Engineer: A cysteine sits on a strand of this site, between a run of valines and a pair of arginines. The target is the autoproteolytic subunit of bacterial translesion DNA polymerase V.

Target sequence: MHPVPVPLADAPCLLVRPSLRAPAGFPSPADDDLEDGLDLHGYLVRRPAATFVMQVDGDSMRDAGILSGDLVVIDKAEEPAPGRIVIAVQLGEFTIKRLVRDRDGRHWLCPENKSRPELKPIPCLEDCELWGVVVGCVRRLA

Starting 80-residue minibinder: GVIPIKFFGDNDDEEQKLIQALVAIVMLHRNPDPNAHITVDVSDADDGDDDEYEVTVTVTRKTKDGIETETTTYKVEKPQ

Predicted complex (target, then binder):
């Protein structure tokens, strides 16, 4: 099975609250089921159509902190630029690599896993589609 | 060891709502510095609160002087 990016669903968010402690005696809003939480769904309103998620299968970006089983968050509206971790399409498959520009202006898709020296940079030629930018990853701890 | 979390594929409404909250947290912390990495770790709350996930955001940045790390913690309510 080949992972593919999936658009973020338009559904109500769970309530999120910071773990910061309020000072003693700090007033609380009166009797409201939502008074303790943040509705962060509104932050996504600015870019809801461009946000995707994809489950990671593989370890080519382990040294960048991306592990197999992670869920990466992808912004398709962000311009891929050297230094960014990107989602690229090659031969119909999505892959995760760092975009690197060499001194001659050529772009490369670089893995980051020192324990796998057989993984080599791949030139990003005309048949390479830079699909989106990875802006973070999510991991469930056991 | 790390146990893979099932994401999508079963149309689990709780998982989809959790993923939306986690993505919103990532977007709240996103950093224009290409050397910054955002990792969001999700676990059940340690203090016996069955109603919440504990969510830890780690922003890691490589600098010339080494690796800098900043951590922020959230609680995310489980759906009822």
């Amino acid at each position: 099975m080949h992972p593919v990016p999936v658009p973020l669903a338009d559904a109500p968010c769970l309530l999120v609250r910071p773990s910061l402690r309020a000072p003693a005696g700090f007033p609380s809003p009166a009797d409201d089921d939502l008074e303790d939480g943040l509705d962060l769904h509104g932050y996504l309103v600015r870019r809801p159509a461009a946000t995707f998620v994809m489950q990671v299968d593989g370890d080519s970006m382990r040294d960048a902190g991306i592990l197999s089983g992670d869920l990466v968050v992808i912004d398709k509206a962000e311009e891929p630029a050297p230094g960014r971790i990107v989602i690229a399409v090659q031969l119909g498959e999505f892959t995760i690599k760092r975009l690197v520009r060499d001194r001659d202006g050529r772009h490369w898709l670089c893995p980051e896993n020192k324990s796998r020296p057989e993984l080599k940079p791949i030139p990003c030629l005309e048949d390479c589609e830079l699909w989106g930018v990875v802006v973070g990853c999510v991991r469930r701890l056991a | 060891g790390v146990i893979p979390i099932k994401f999508f594929g079963d149309n689990d409404d709780e998982e989809q709502k959790l993923i939306q909250a986690l993505v919103a947290i990532v977007m709240l912390h996103r950093n224009p510095d290409p050397n910054a990495h955002i990792t969001v770790d999700v676990s059940d709350a340690d203090d016996g609160d069955d109603d919440e996930y504990e969510v830890t955001v780690t922003v890691t940045r490589k600098t010339k002087d080494g690796i800098e790390t900043e951590t922020t913690t959230y609680k995310v309510e489980k759906p009822q």

How do they meet?

Analyst: All structures and outcomes here are computed, so each verdict on binding is a prediction, not a measurement. The binder's second strand pairs with the target strand around that cysteine, C137, while its helix covers hydrophobic target residues including L8, L44 and V73.

Engineer: Take L18F. The binder's helical L18 rests against target L14.

Analyst: Predicted binding is unchanged, and the starting design remains the current lead. F18 finds no lasting partner, suggesting that the L14 contact is dispensable.

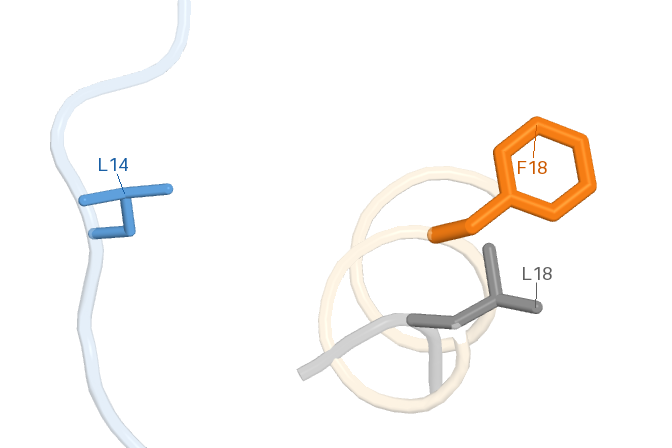
L18F near target L14, with the old side chain gray, the new one orange and target residues blue. The close-ups each come from a single predicted structure, whose polar contacts are dashed; the discussion ignores those that don't recur across predictions.

Engineer: And Q20M? That helical glutamine touches target L8 and A11 and hydrogen-bonds to the A9 backbone.

Analyst: The modelled interface deteriorates sharply. Methionine keeps both packing partners and adds target L44, but cannot replace the hydrogen bond. The polar amide probably matters more than extra hydrophobic contact.

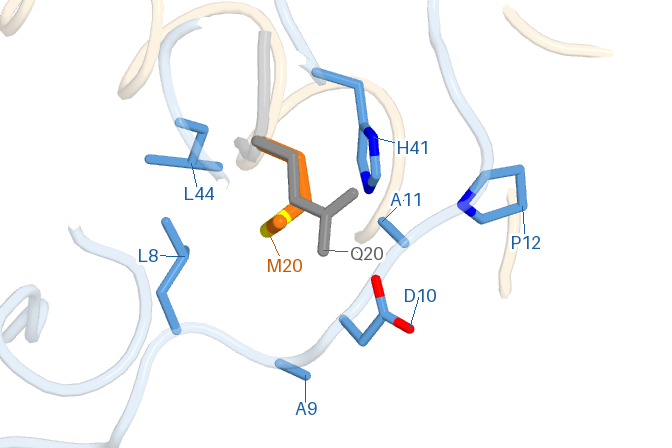
Q20M among target L8, A9, A11 and L44.

Engineer: What about H37F, on the second strand? The histidine only grazes target A64.

Analyst: It is predicted to be advantageous, and this variant becomes the current lead. F37 nestles against target I66, I85, V134, V135, G136 and C137. A nonpolar ring likely suits that hydrophobic pocket better than polar histidine.

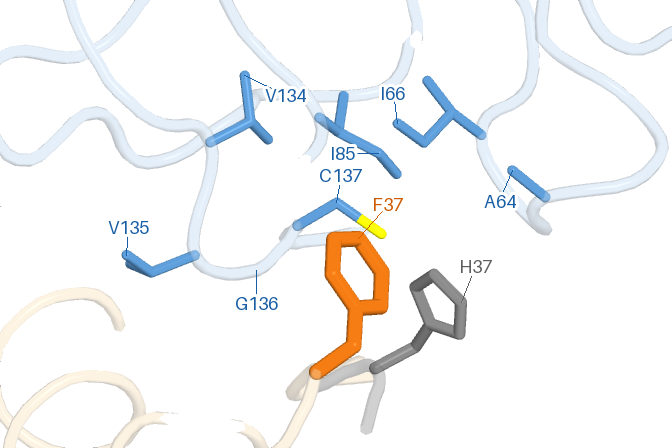
H37F with target A64, I66, I85 and V134 through C137.

Engineer: How about I3K/I5L/F7L/E77K? I3 brushes target V6, I5 contacts V6 and L71, F7 lies against D70, L71 and V138 through R140, and E77 touches R17.

Analyst: Predicted binding is reduced. The pose moves, K3 pairs backbones with target Q55, and L5 touches V53 and L71. However, L7 has no stable partner and K77 hardly reaches target L14. Losing the F7 ring may contribute, but no swap is isolated.

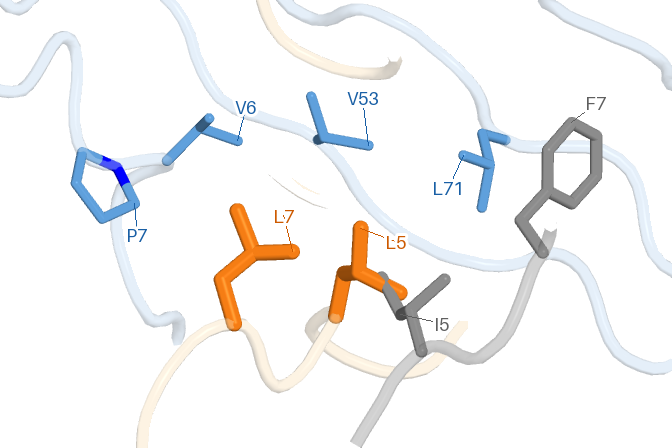
F7L and I5L near target V6, P7, V53 and L71.

Engineer: Consider K6N/H29F/F37N/V40K. K6 skims target Q55, H29 has no regular partner, F37 fills its pocket, and V40 touches V138 while pairing with C137 and R139.

Analyst: This is predicted to be severely damaging, and no reliable binding arrangement emerges. Polar side chains replacing two hydrophobic strand residues could explain it, though blame cannot be divided.

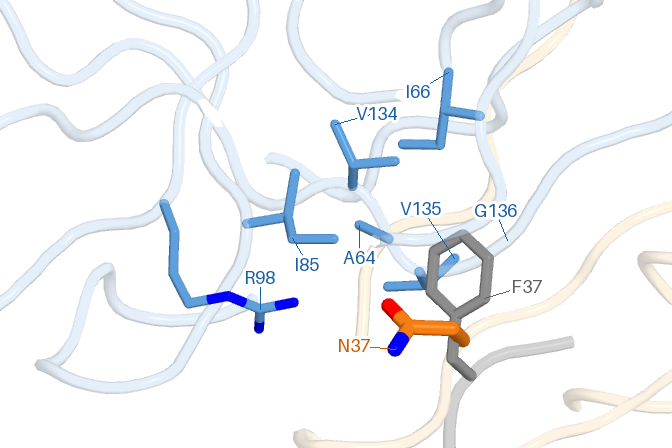
F37N beside target I66, I85 and V134 through G136.

Engineer: What of A24G/F37L/V40S/V42I? Besides those same strand positions, it alters A24, against target L40 and L44, and V42, which pairs with R139 and L141.

Analyst: The modelled interface deteriorates drastically, leaving the binder's placement uncertain. Glycine may loosen the helix, while leucine and serine offer less nonpolar surface. Any of the four could contribute.

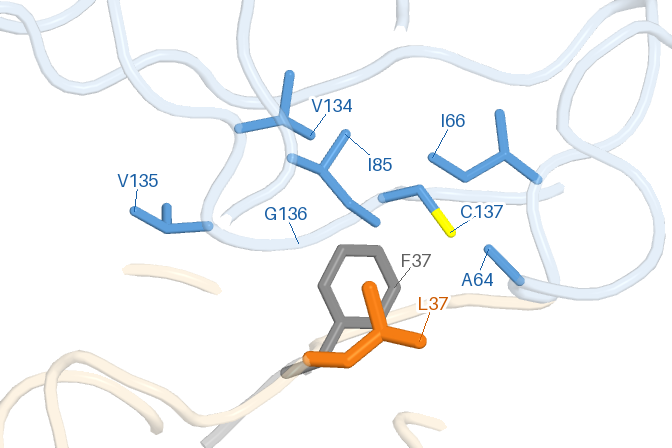
F37L beside target I66, I85 and V134 through C137.

Engineer: And L28Q? This helical leucine leans on target F26 and Y43.

Analyst: Predicted binding drops. Q28 holds no consistent contact, the binder shifts, and its F7 leaves target L71, V138 and R139. In this setting, leucine seems the better match for the two aromatic rings.

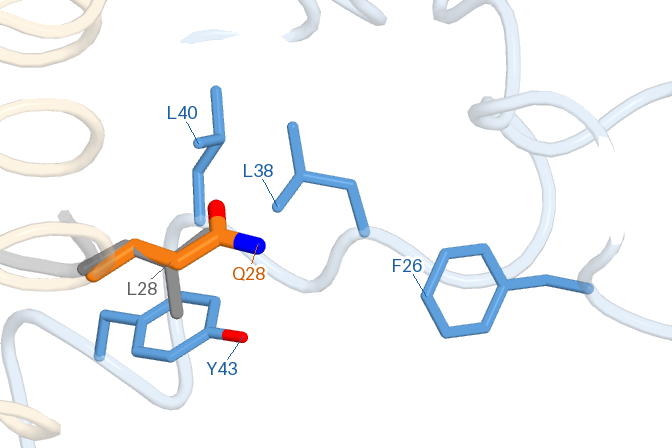
L28Q near target F26, L38, L40 and Y43.

Engineer: What does F7N do? The loop's ring spans target D70, L71 and V138 through R140.

Analyst: The swap is predicted to be damaging. N7 settles on nothing, although the binder's G1 gains backbone pairing with target D57. Like the variant containing F7L, this suggests the broad ring is useful in the current lead's pose.

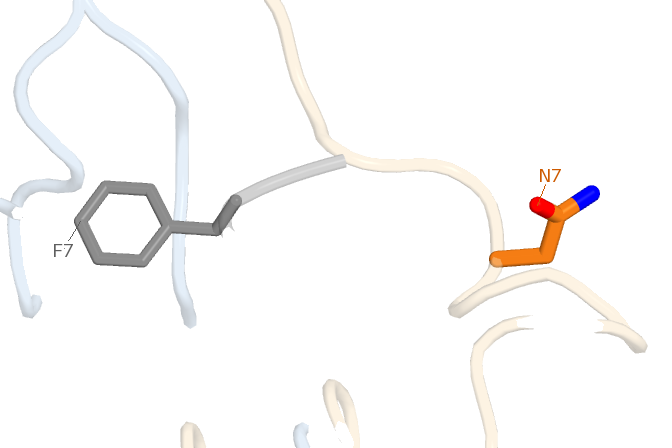
F7N, with no target residue near enough to draw.

Engineer: Take K6R/V26P/R30E/D44R. K6 grazes target Q55 and V26 touches V73. R30 contacts V135 and forms a salt bridge with E78, near R84, while D44 forms one with R140.

Analyst: Predicted binding is greatly reduced, with no trustworthy pose. Proline probably disrupts the helix, and both charge reversals would turn attraction into repulsion. Their separate costs are unknown.

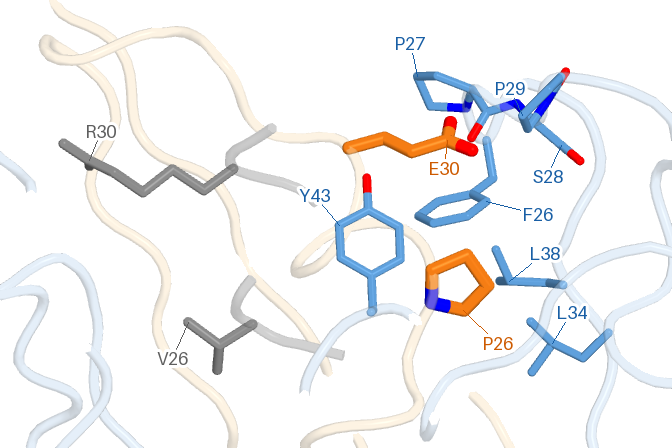
V26P and R30E with target F26, P27, L34, L38 and Y43.

Engineer: And D41E? That strand aspartate forms a salt bridge with target R139 and touches L141.

Analyst: It is predicted to be tolerated, and the current lead stands. Glutamate preserves both interactions, so either length of acid appears to fit.

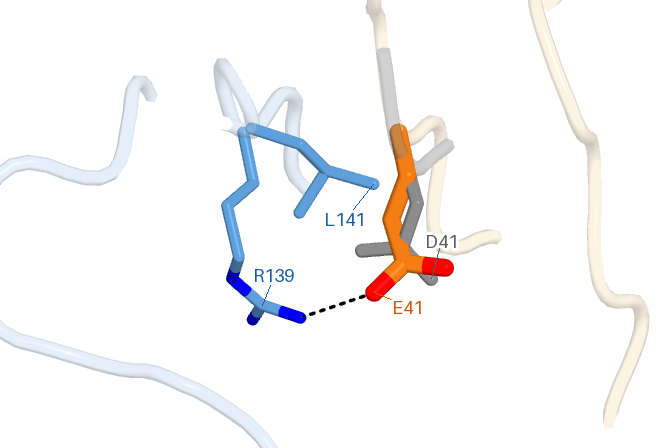
D41E beside target R139 and L141.

Engineer: How does A24Q fare? The alanine faces target L40 and L44.

Analyst: The modelled interface deteriorates. Q24 retains only L44, and the pose shifts, drawing binder F7 away from target L71, V138 and R139. A long polar side chain probably fits poorly against these leucines.

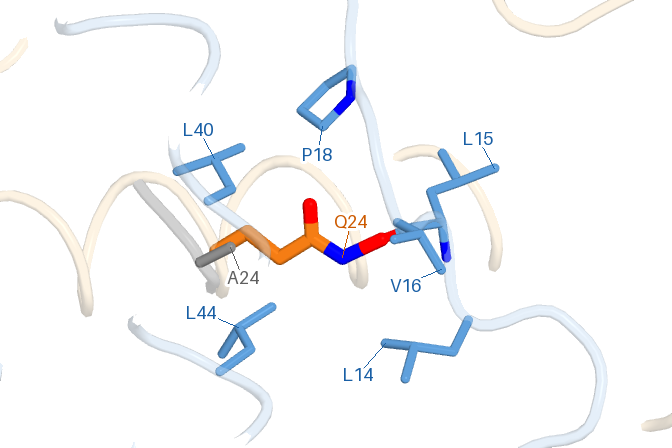
A24Q near target V16, L40 and L44.

Engineer: What about I38E? Its backbone hydrogen-bonds to target V135 and C137.

Analyst: Predicted binding falls steeply, and no dependable pose remains. Backbone contacts alone don't explain that. Isoleucine may stabilize the strand or the binder's core, where a charge would be costly.

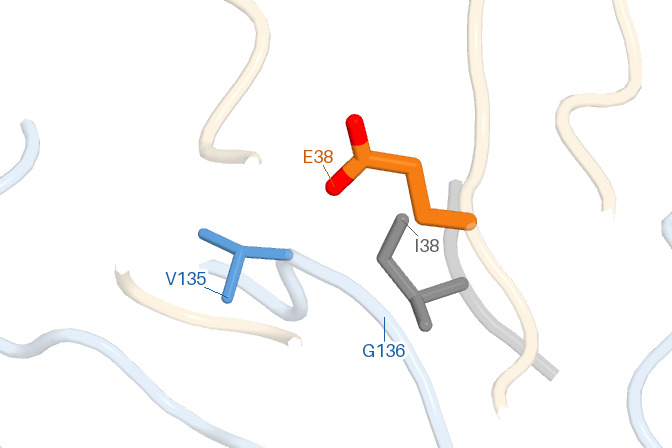
I38E beside target V135 and G136.

Engineer: And I5D? This loop isoleucine touches target V6 and L71.

Analyst: Predicted binding stays level, so the current lead is kept. D5 makes no persistent contact, implying that the isoleucine's packing contributes little here.

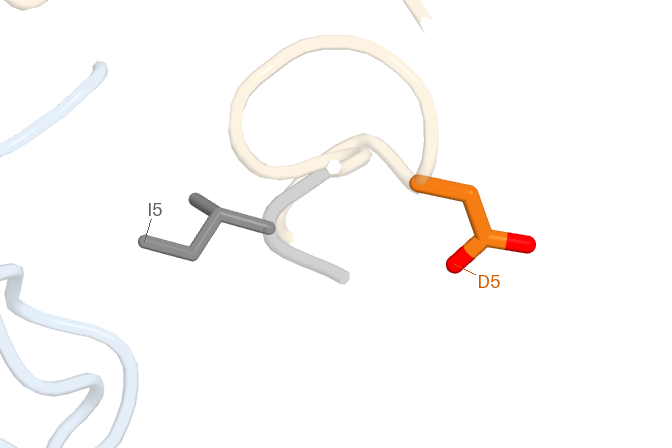
I5D, with no target residue near enough to draw.

Engineer: What happens with G1S? The terminal glycine has no fixed partner.

Analyst: The swap is predicted to be tolerated but is not carried forward. Serine also stays free, which may be why it matters little. Binder N35 gains a hydrogen bond to target R84 without evident benefit.

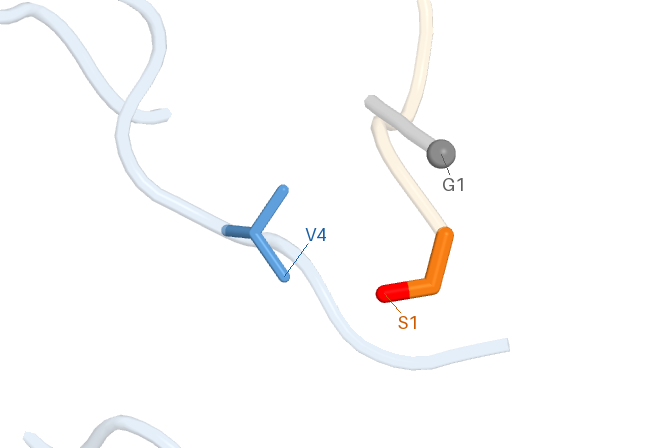
G1S near target V4.

Engineer: Consider H29F/N35T/F37W/E77V. H29 is unengaged, N35 brushes target R84, F37 occupies its pocket, and E77 touches R17.

Analyst: The combination is predicted to be damaging. The pose moves, and W37 keeps the pocket contacts except target C137, while F29, T35 and V77 lack stable partners. Tryptophan may be too bulky, but the other swaps cloud that inference.

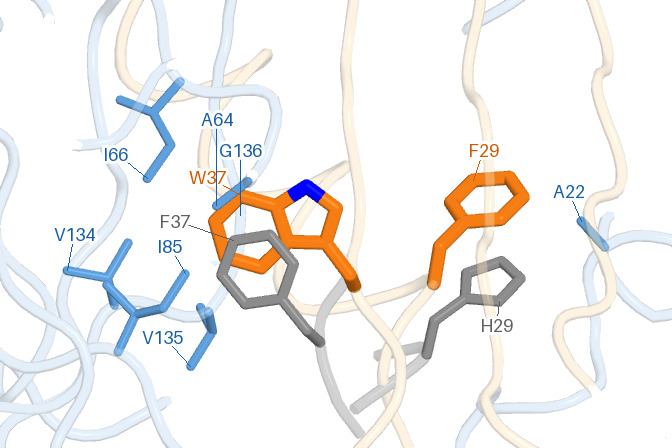
F37W and H29F with target A22, I66, I85 and V134 through G136.

Engineer: And A21T/L28Q/P32E/D41E? A21 grazes target L40, L28 leans on F26 and Y43, P32 has no regular partner, and D41 engages R139 and L141.

Analyst: The modelled interface improves, making this variant the current lead. In a shifted pose, T21 skims target L15 and L20, and Q28 skims L20, R21 and Y43. E32 stays free, and E41 keeps the salt bridge. Binder I3 gains packing against target Q55, while F7 leaves V138 through R140.

These contacts don't readily explain the gain. Alone, L28Q reduces predicted binding and D41E leaves it unchanged, so the benefit presumably involves A21T, P32E or the combination. Removing a helical proline might help.

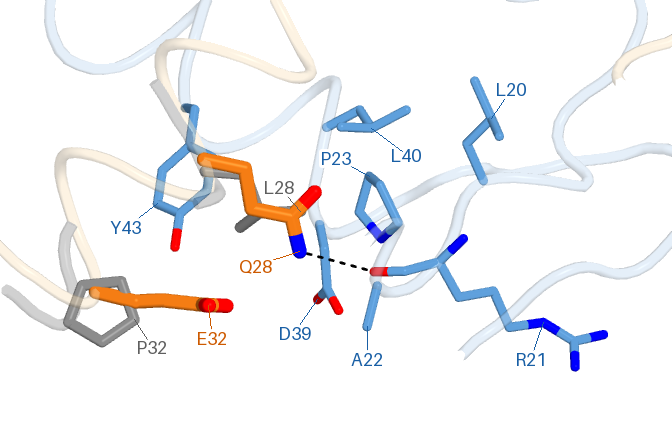
L28Q and P32E near target L20, R21, P23 and Y43.

Engineer: Which design is best overall?

Analyst: That one, A21T/L28Q/P32E/H37F/D41E relative to the start. Its predicted binding is improved, and its interface is modelled with confidence.

Final sequence: GVIPIKFFGDNDDEEQKLIQTLVAIVMQHRNEDPNAFITVEVSDADDGDDDEYEVTVTVTRKTKDGIETETTTYKVEKPQ

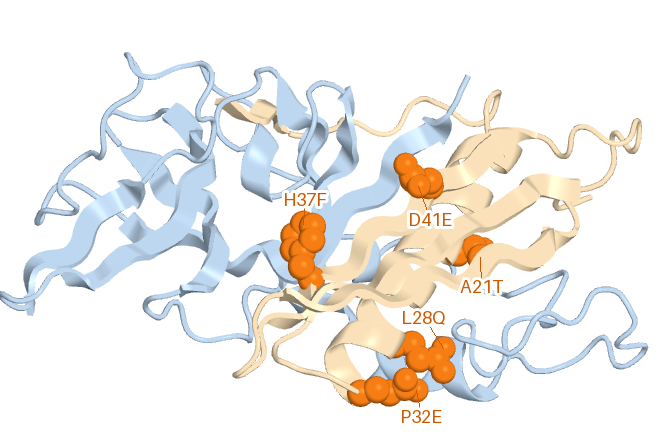
The final complex, with the target pale blue, the binder pale orange and changed side chains as orange spheres.

Engineer: So what does this target want from a binder?

Analyst: The predictions favor a strand whose I38, V40 and V42 pair with the target between V135 and L141, with phenylalanine at binder position 37 filling the pocket by target I66 and I85. That is the one gain traceable to a single swap. Binder acids at 15 and 44 meet target R140, and either acid at 41 suits R139.

On the binder's helix, they favor glutamine at 20 and a small alanine at 24. The best design also keeps hydrophobic I19, L22, V23 and V26 over target L71, V138, L8 and V73, with R30 facing E78. Binder positions 1, 5 and 18 accept the single swaps tried, while the value of F7 and L28 seems to depend on the pose.

The predictions argue against methionine at 20, glutamine at 24 and glutamate at 38. On the weaker evidence of combined swaps, they also disfavor replacing F37, making position 40 polar, putting proline mid-helix and reversing salt-bridge charges.